Student: The target is a bacterial lipoate--protein ligase, with this sequence: MHGEYKVPGGKLVVVDLDVQNGKLANVRLSGDFFLEPPDALDLINQALEGLPADADEARLARAVQDGLPAEAELFGFTPQAVAVTIRRALA

The starting nanobody is: DVQLVESGGGLVQPGGSLRLSCAASGRTFSISAMGWFRQAPGKEREFIGAISLRSGKTYYALSEKGRFTISRDNSKNTLYLQMNSLRPEDTAVYYCAAGEPGKGLSPDADYWGQGTLVTVSS

Predicted complex (target, then binder):
Amino acid sequence: MHGEYKVPGGKLVVVDLDVQNGKLANVRLSGDFFLEPPDALDLINQALEGLPADADEARLARAVQDGLPAEAELFGFTPQAVAVTIRRALA
Amino acid sequence: DVQLVESGGGLVQPGGSLRLSCAASGRTFSISAMGWFRQAPGKEREFIGAISLRSGKTYYALSEKGRFTISRDNSKNTLYLQMNSLRPEDTAVYYCAAGEPGKGLSPDADYWGQGTLVTVSS
């Protein structure tokens, strides 16, 4: 499943994922945004694994925010932008 | 909290250069990233580039193709945008923005300047 979202005033966010037993699986975030440290991308993917496929944007965004280390810096996108992209992939 | 003041905008001919400044004041200890956005009339606000105040690394939107350079003055909390080879499509209000730790720099950044107008016209 594939979703894309061009953040207004920001960067392109892309997600590829599966749904297994009603839950998000194999989540792969990509796009032309930047983040620090680079391995924070894996932490976002891990925070989304196993969430209910019917989770709303608020729950998805909160999971992304909670999965990020305190020192993480996102450039050109937000946890909410990731949530929008996931809902688009599942639509 | 944190105040951002841009300066250096104005009228310039195509092919010219401008250097924009953004002076940060107040609780500047609480920010971890600074950067530049612009908004042309009738268009969305556009990310230009940013610097991490922690790592010192700079990040640029692909559309600038090396014409723009972001730098900072360590001792003054001042951010610069050097713009070279300016074109009429660079005409916009240029905004400085800053973010607190864990937020980085995005369209919903915590702090914004008032903007400085750059007009590129013959």

Tutor: The structures, and whether each change strengthens, weakens or preserves binding, are computed rather than measured.

Student: Estimate whether P107→D in the binder improves, impairs or maintains binding.

Tutor: It likely impairs it. P107, in CDR3, rests against the target's loop residues P8 and G9. The aspartate mutant has no reliable predicted pose, so its contacts can't explain the loss. The starting design remains our template.

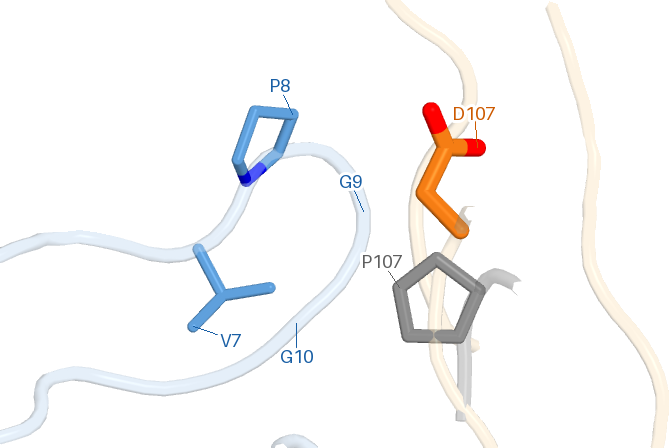
P107→D beside target residues V7 to G10, with the old side chain in gray, the new one in orange and the target in blue. The close-ups each come from a single predicted structure, whose polar contacts are dashed; the discussion ignores those that don't recur across predictions.

Student: What happens to binding if we go with G102→L/S106→T?

Tutor: It is predicted to improve. In CDR3, L102 keeps glycine's backbone hydrogen bond to target A72 and adds packing against target L68, A70 and A72. Where S106 only grazes target T78, T106 sits against target V7, G76 and F77. The extra nonpolar contact plausibly outweighs a lost backbone bond between framework R45 and target G9, though neither change can be credited alone. This mutant becomes the template.

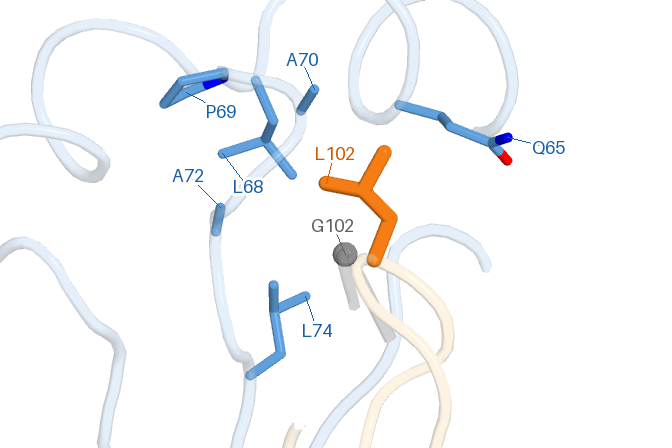
G102→L with target L68, A70 and A72.

Student: How does L102→P affect recognition of the target?

Tutor: Predicted recognition suffers. Proline only skims the target around A70 and A72, losing leucine's packing and the backbone bond to A72. Its ring has less reach, restricts the backbone and removes the amide hydrogen, any of which could matter. Binder T106 also loses its packing against target G76. We keep leucine.

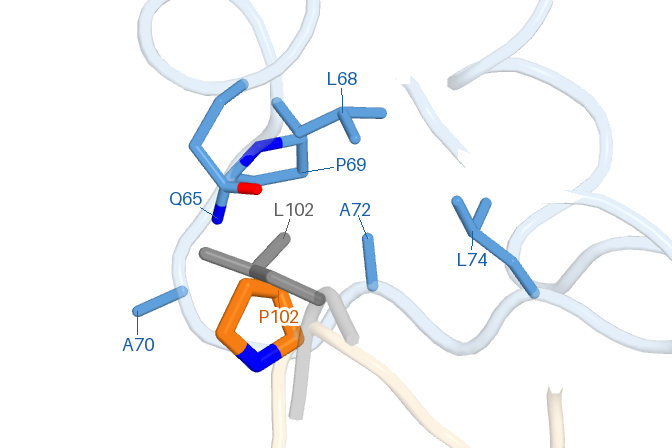
L102→P with target L68, P69, A70 and A72.

Student: Would you expect S52→E to improve, impair or maintain binding?

Tutor: It likely impairs it severely. S52, in CDR2, hydrogen-bonds to E36 on a target strand. The mutant can't be placed with confidence, but a longer, negative side chain would probably crowd the site and repel that glutamate. Serine stays.

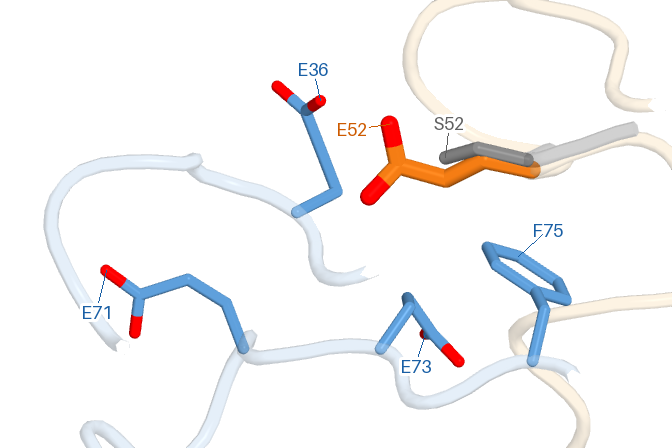
S52→E with target E36, E73 and F75.

Student: What happens with G104→Y/T106→N?

Tutor: Predicted binding gets much weaker, and no dependable pose emerges. G104 in CDR3 lightly brushes target L74, F77 and T78, where a tyrosine ring may not fit. Asparagine lacks the methyl group that may help T106 nestle against target V7, G76 and F77. Either could be responsible, and neither is kept.

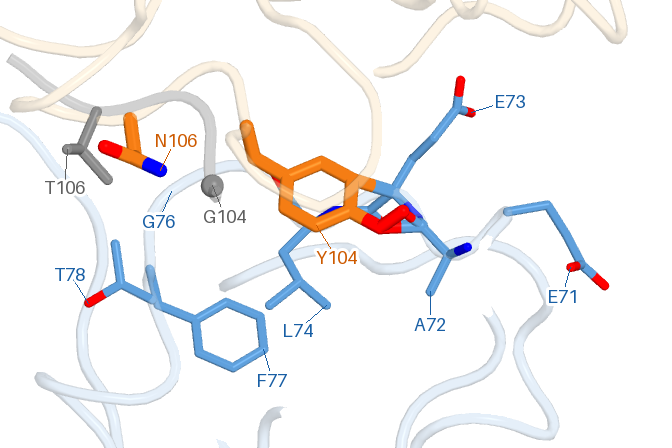
G104→Y/T106→N with target L74, G76, F77 and T78.

Student: Help me understand the effect of A33→R/A50→W on recognition.

Tutor: It is expected to suffer badly. A33 in CDR1 and A50 in CDR2 both lie against F75 on a target strand. Their small side chains presumably leave room for its ring, which arginine and tryptophan could obstruct, though the mutant's pose is too uncertain to show this. The template stands.

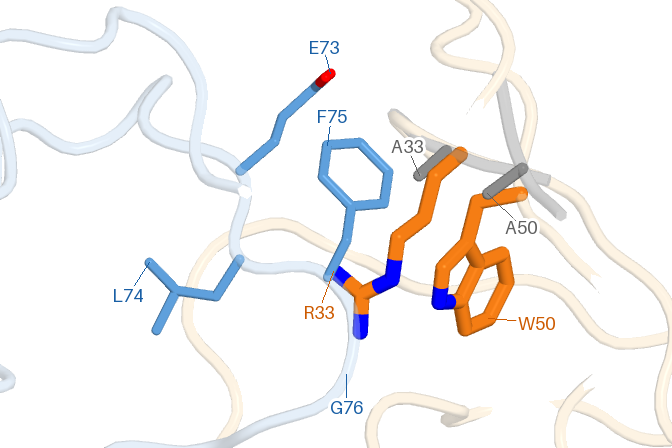
A33→R/A50→W with target residues E73 to G76.

Student: What is your estimate for T106→H/P107→L?

Tutor: It likely impairs binding greatly. In the template, T106 meets target V7, G76 and F77, while P107 meets target G9. Larger side chains may fit poorly so close to the target's backbone, but there is no trustworthy pose to check that against. Both changes are dropped.

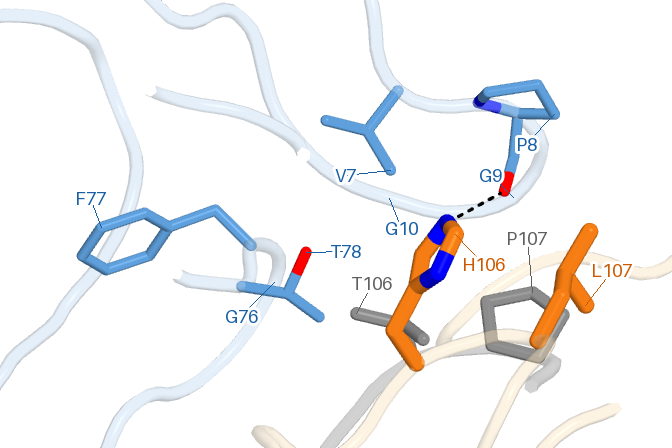
T106→H/P107→L with target V7, G9, G76 and F77.

Student: And if we go with K57→R/P107→D?

Tutor: Modelled binding improves. CDR2 position 57 hardly reaches target E36 as either lysine or arginine. D107 keeps proline's contact with target G9 and adds packing and a backbone hydrogen bond with target P8, perhaps using the amide hydrogen that proline lacks. In the framework, F37 gains contact with target G9 while F47 loses its backbone bond to it.

P107→D alone is unfavorable in the starting design, so the difference may lie in R57, the earlier CDR3 changes, or both. This mutant is the new template.

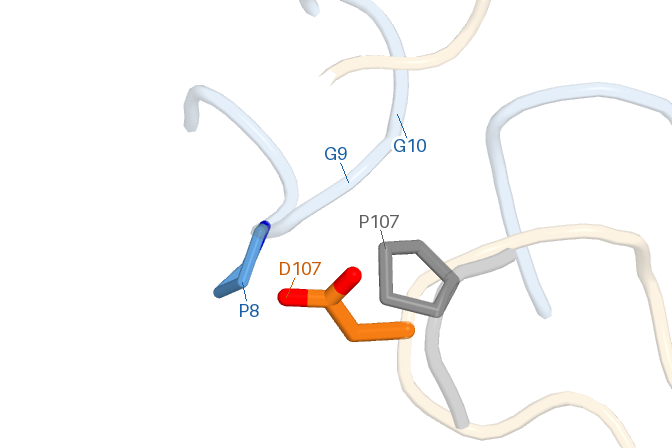
P107→D with target P8, G9 and G10.

Student: I wonder how A33→S/L102→G affects recognition.

Tutor: It suffers in the prediction. S33 still lies against target F75. G102 retains the backbone bond to target A72 but gives up leucine's packing against target L68, A70 and A72. That loss seems the likelier cause, although the changes aren't separated. Despite a new contact between framework A61 and target K11, the template stays as it is.

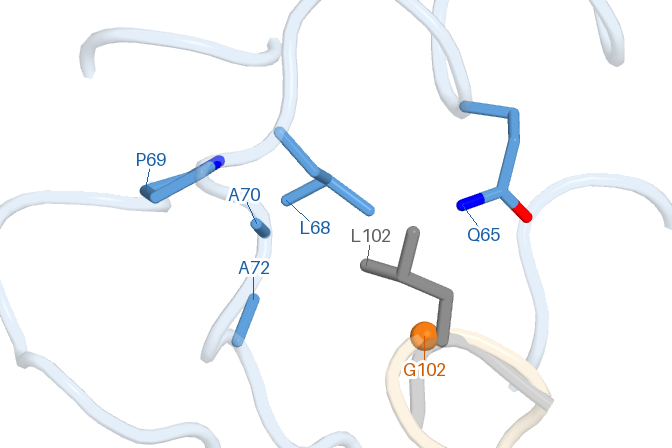
L102→G with target L68, A70 and A72.

Student: Does S52→G improve, impair or maintain binding?

Tutor: It likely impairs it sharply. In the current template, S52 hydrogen-bonds to target E73, whereas glycine only skims target E73 and F75. The binder's backbone at L53, R54 and S55 gains bonds to target E73, but binder S32 loses its packing there. Target E36 also loses its bond to binder S55 and its packing with binder Y59. This suggests that serine's hydroxyl helps position CDR2, and we retain it.

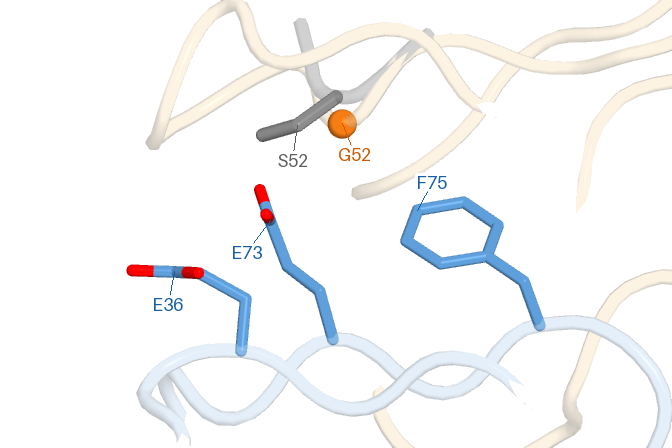
S52→G with target E36, E73 and F75.

Student: What happens to binding with S55→N/G104→I?

Tutor: It is predicted to get far weaker, with no convincing placement on the target. Asparagine may be too long to reproduce S55's hydrogen bond to target E36, and branched isoleucine may not fit where G104 brushes target L74, F77 and T78. Neither change carries forward.

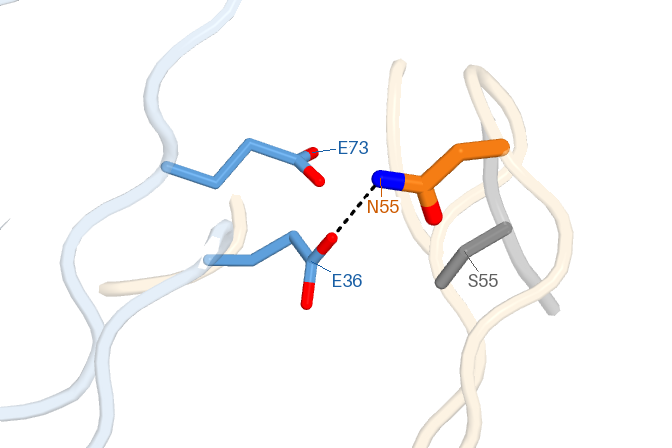
S55→N with target E36 and E73.

Student: What does G99→A do to recognition?

Tutor: Computed recognition improves. Neither residue at this CDR3 position makes a lasting contact with the target, so the contacts don't explain it. Alanine might steady the loop, but that is conjecture. A99 joins the template.

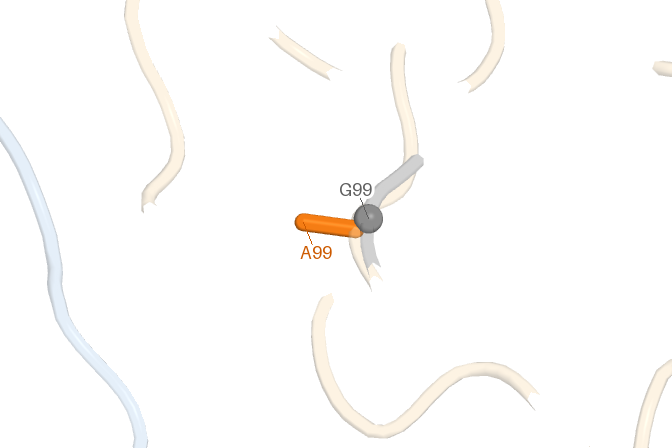
G99→A, with no target residue close enough to be drawn.

Student: Estimate the effect of R54→F/G104→F.

Tutor: It likely impairs binding heavily. R54 in CDR2 lies against target E71 and forms salt bridges with target E71 and E73, which uncharged phenylalanine cannot do. The other change puts a ring where glycine lightly touches target L74, F77 and T78. Lost charge pairing and crowding are both plausible, but the pose is unresolved. We keep the template.

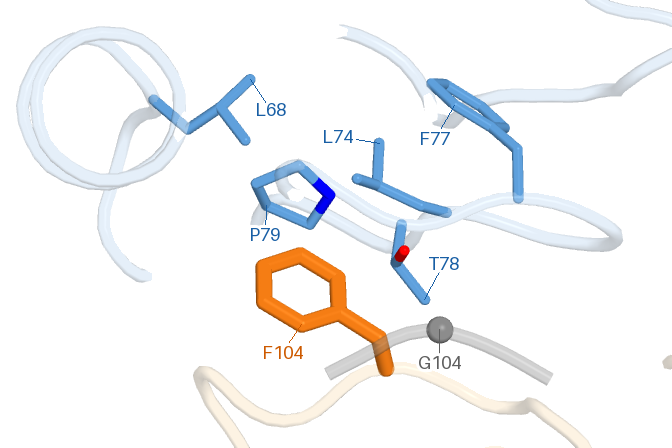
G104→F with target L74, F77 and T78.

Student: What if we go with A33→S/K103→S?

Tutor: Binding is expected to improve. S33 rests against target F75 just as alanine does. In CDR3, K103 grazes target T78, and S103 grazes target F77 and T78. Such small differences don't account for the gain or reveal which change supplies it. Both enter the template.

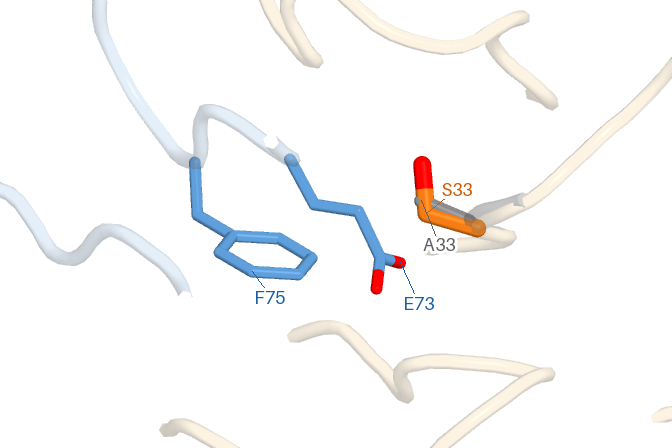
A33→S with target E73 and F75.

Student: How well does the binder recognise the target after P101→Y/L105→I?

Tutor: Much less well, according to the prediction. In CDR3, Y101 keeps proline's contact with target E71 and adds target E73. I105, like leucine, makes backbone bonds to target L74 and G76 and lies against target F75. Binder D107 even gains a bond to the backbone of target G9, so the contacts leave the loss unexplained. Losing proline's rigidity or branching closer to the backbone might disfavor the loop's shape. Neither change is kept.

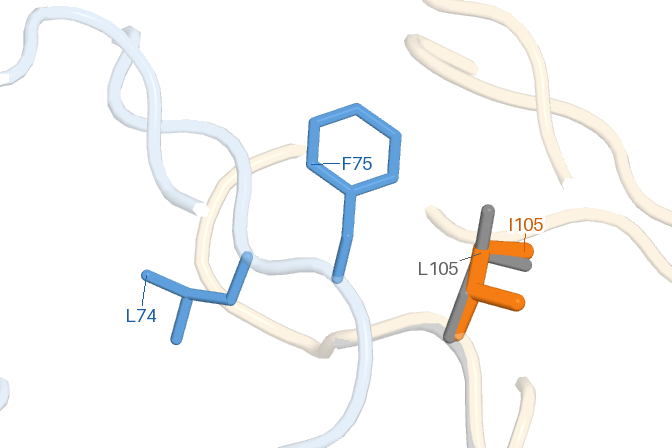
L105→I with target L74 and F75.

Student: Is S33→K/T106→M likely to improve, impair or maintain binding?

Tutor: It likely impairs it greatly. S33 sits against target F75, and T106 against target V7, G76 and F77. Long, flexible replacements could overfill those spaces, although the mutant has no reliable pose to confirm it. The template is unchanged.

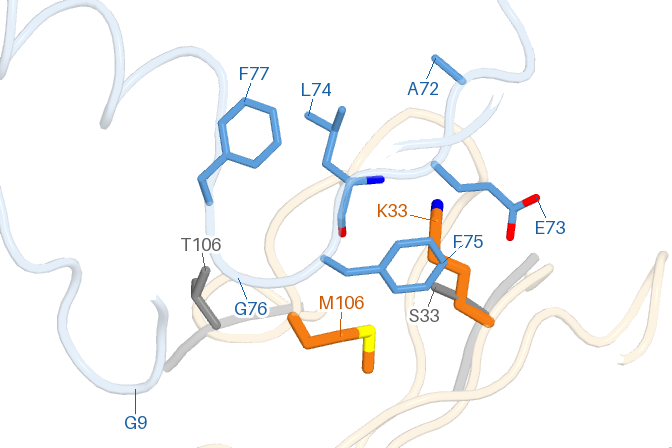
S33→K/T106→M laid onto the template's pose, with target F75, G76 and F77.

Student: What happens to binding with S103→G/G104→A?

Tutor: It gets much weaker in the model. Position 103 trades faint contact with target F77 and T78 for faint contact with target L74. A104 settles against target T78, which glycine only brushes, and framework F47 gains contact with target F34. However, binder F37, P101 and L102 lose their packing against target G9, E71 and L68, respectively. Moving the glycine may reshape CDR3 at the expense of those contacts. We keep neither change.

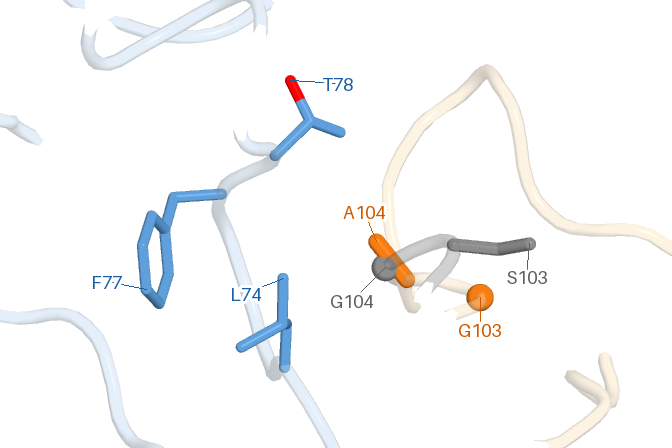
S103→G/G104→A with target L74, F77 and T78.

Student: Which design comes out best overall?

Tutor: The template carrying A33→S/K57→R/G99→A/G102→L/K103→S/S106→T/P107→D. It is predicted to bind far better than the starting nanobody, with a confidently modelled interface. Its sequence is: DVQLVESGGGLVQPGGSLRLSCAASGRTFSISSMGWFRQAPGKEREFIGAISLRSGRTYYALSEKGRFTISRDNSKNTLYLQMNSLRPEDTAVYYCAAAEPLSGLTDDADYWGQGTLVTVSS

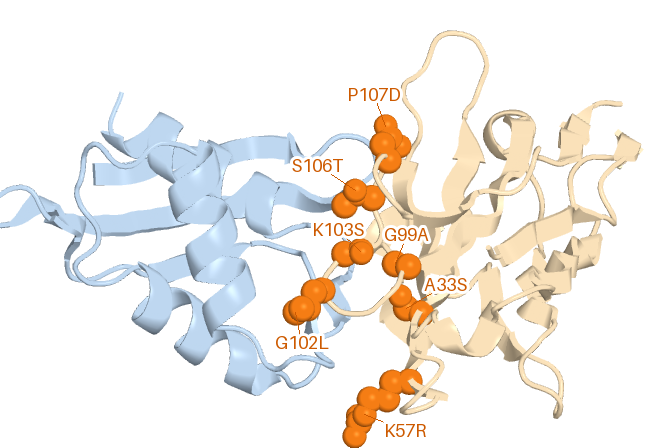
The final complex, with the target in pale blue, the binder in pale orange and the side chains that differ from the start as orange spheres.

Student: So what does this target want from a binder?

Tutor: The predictions favor a close fit around target F75, with small residues at binder positions 33 and 50 alongside the larger F47, Y59 and L105. The target's acidic residues suit short hydroxyl side chains and a positive charge in CDR2: S52 bonds to target E73, S55 and Y59 bond to target E36, and R54 pairs with target E71.

In CDR3, they favor backbone hydrogen bonds from L102 to target A72, from L105 to target L74 and G76, and from D107 to target P8, although aspartate is favored only in the company of other changes. Hydrophobic leucine at 102 and compact threonine at 106 add packing, while alanine at 99 helps without steady contact.

They disfavor glutamate or glycine at 52, proline at 102, and the pair P101→Y/L105→I. Every mutant that replaces G104, or puts a large side chain at 33, 50 or 106, is also predicted to bind far worse. Those changes all come in pairs, so individual blame is uncertain, but the predictions favor keeping these positions small.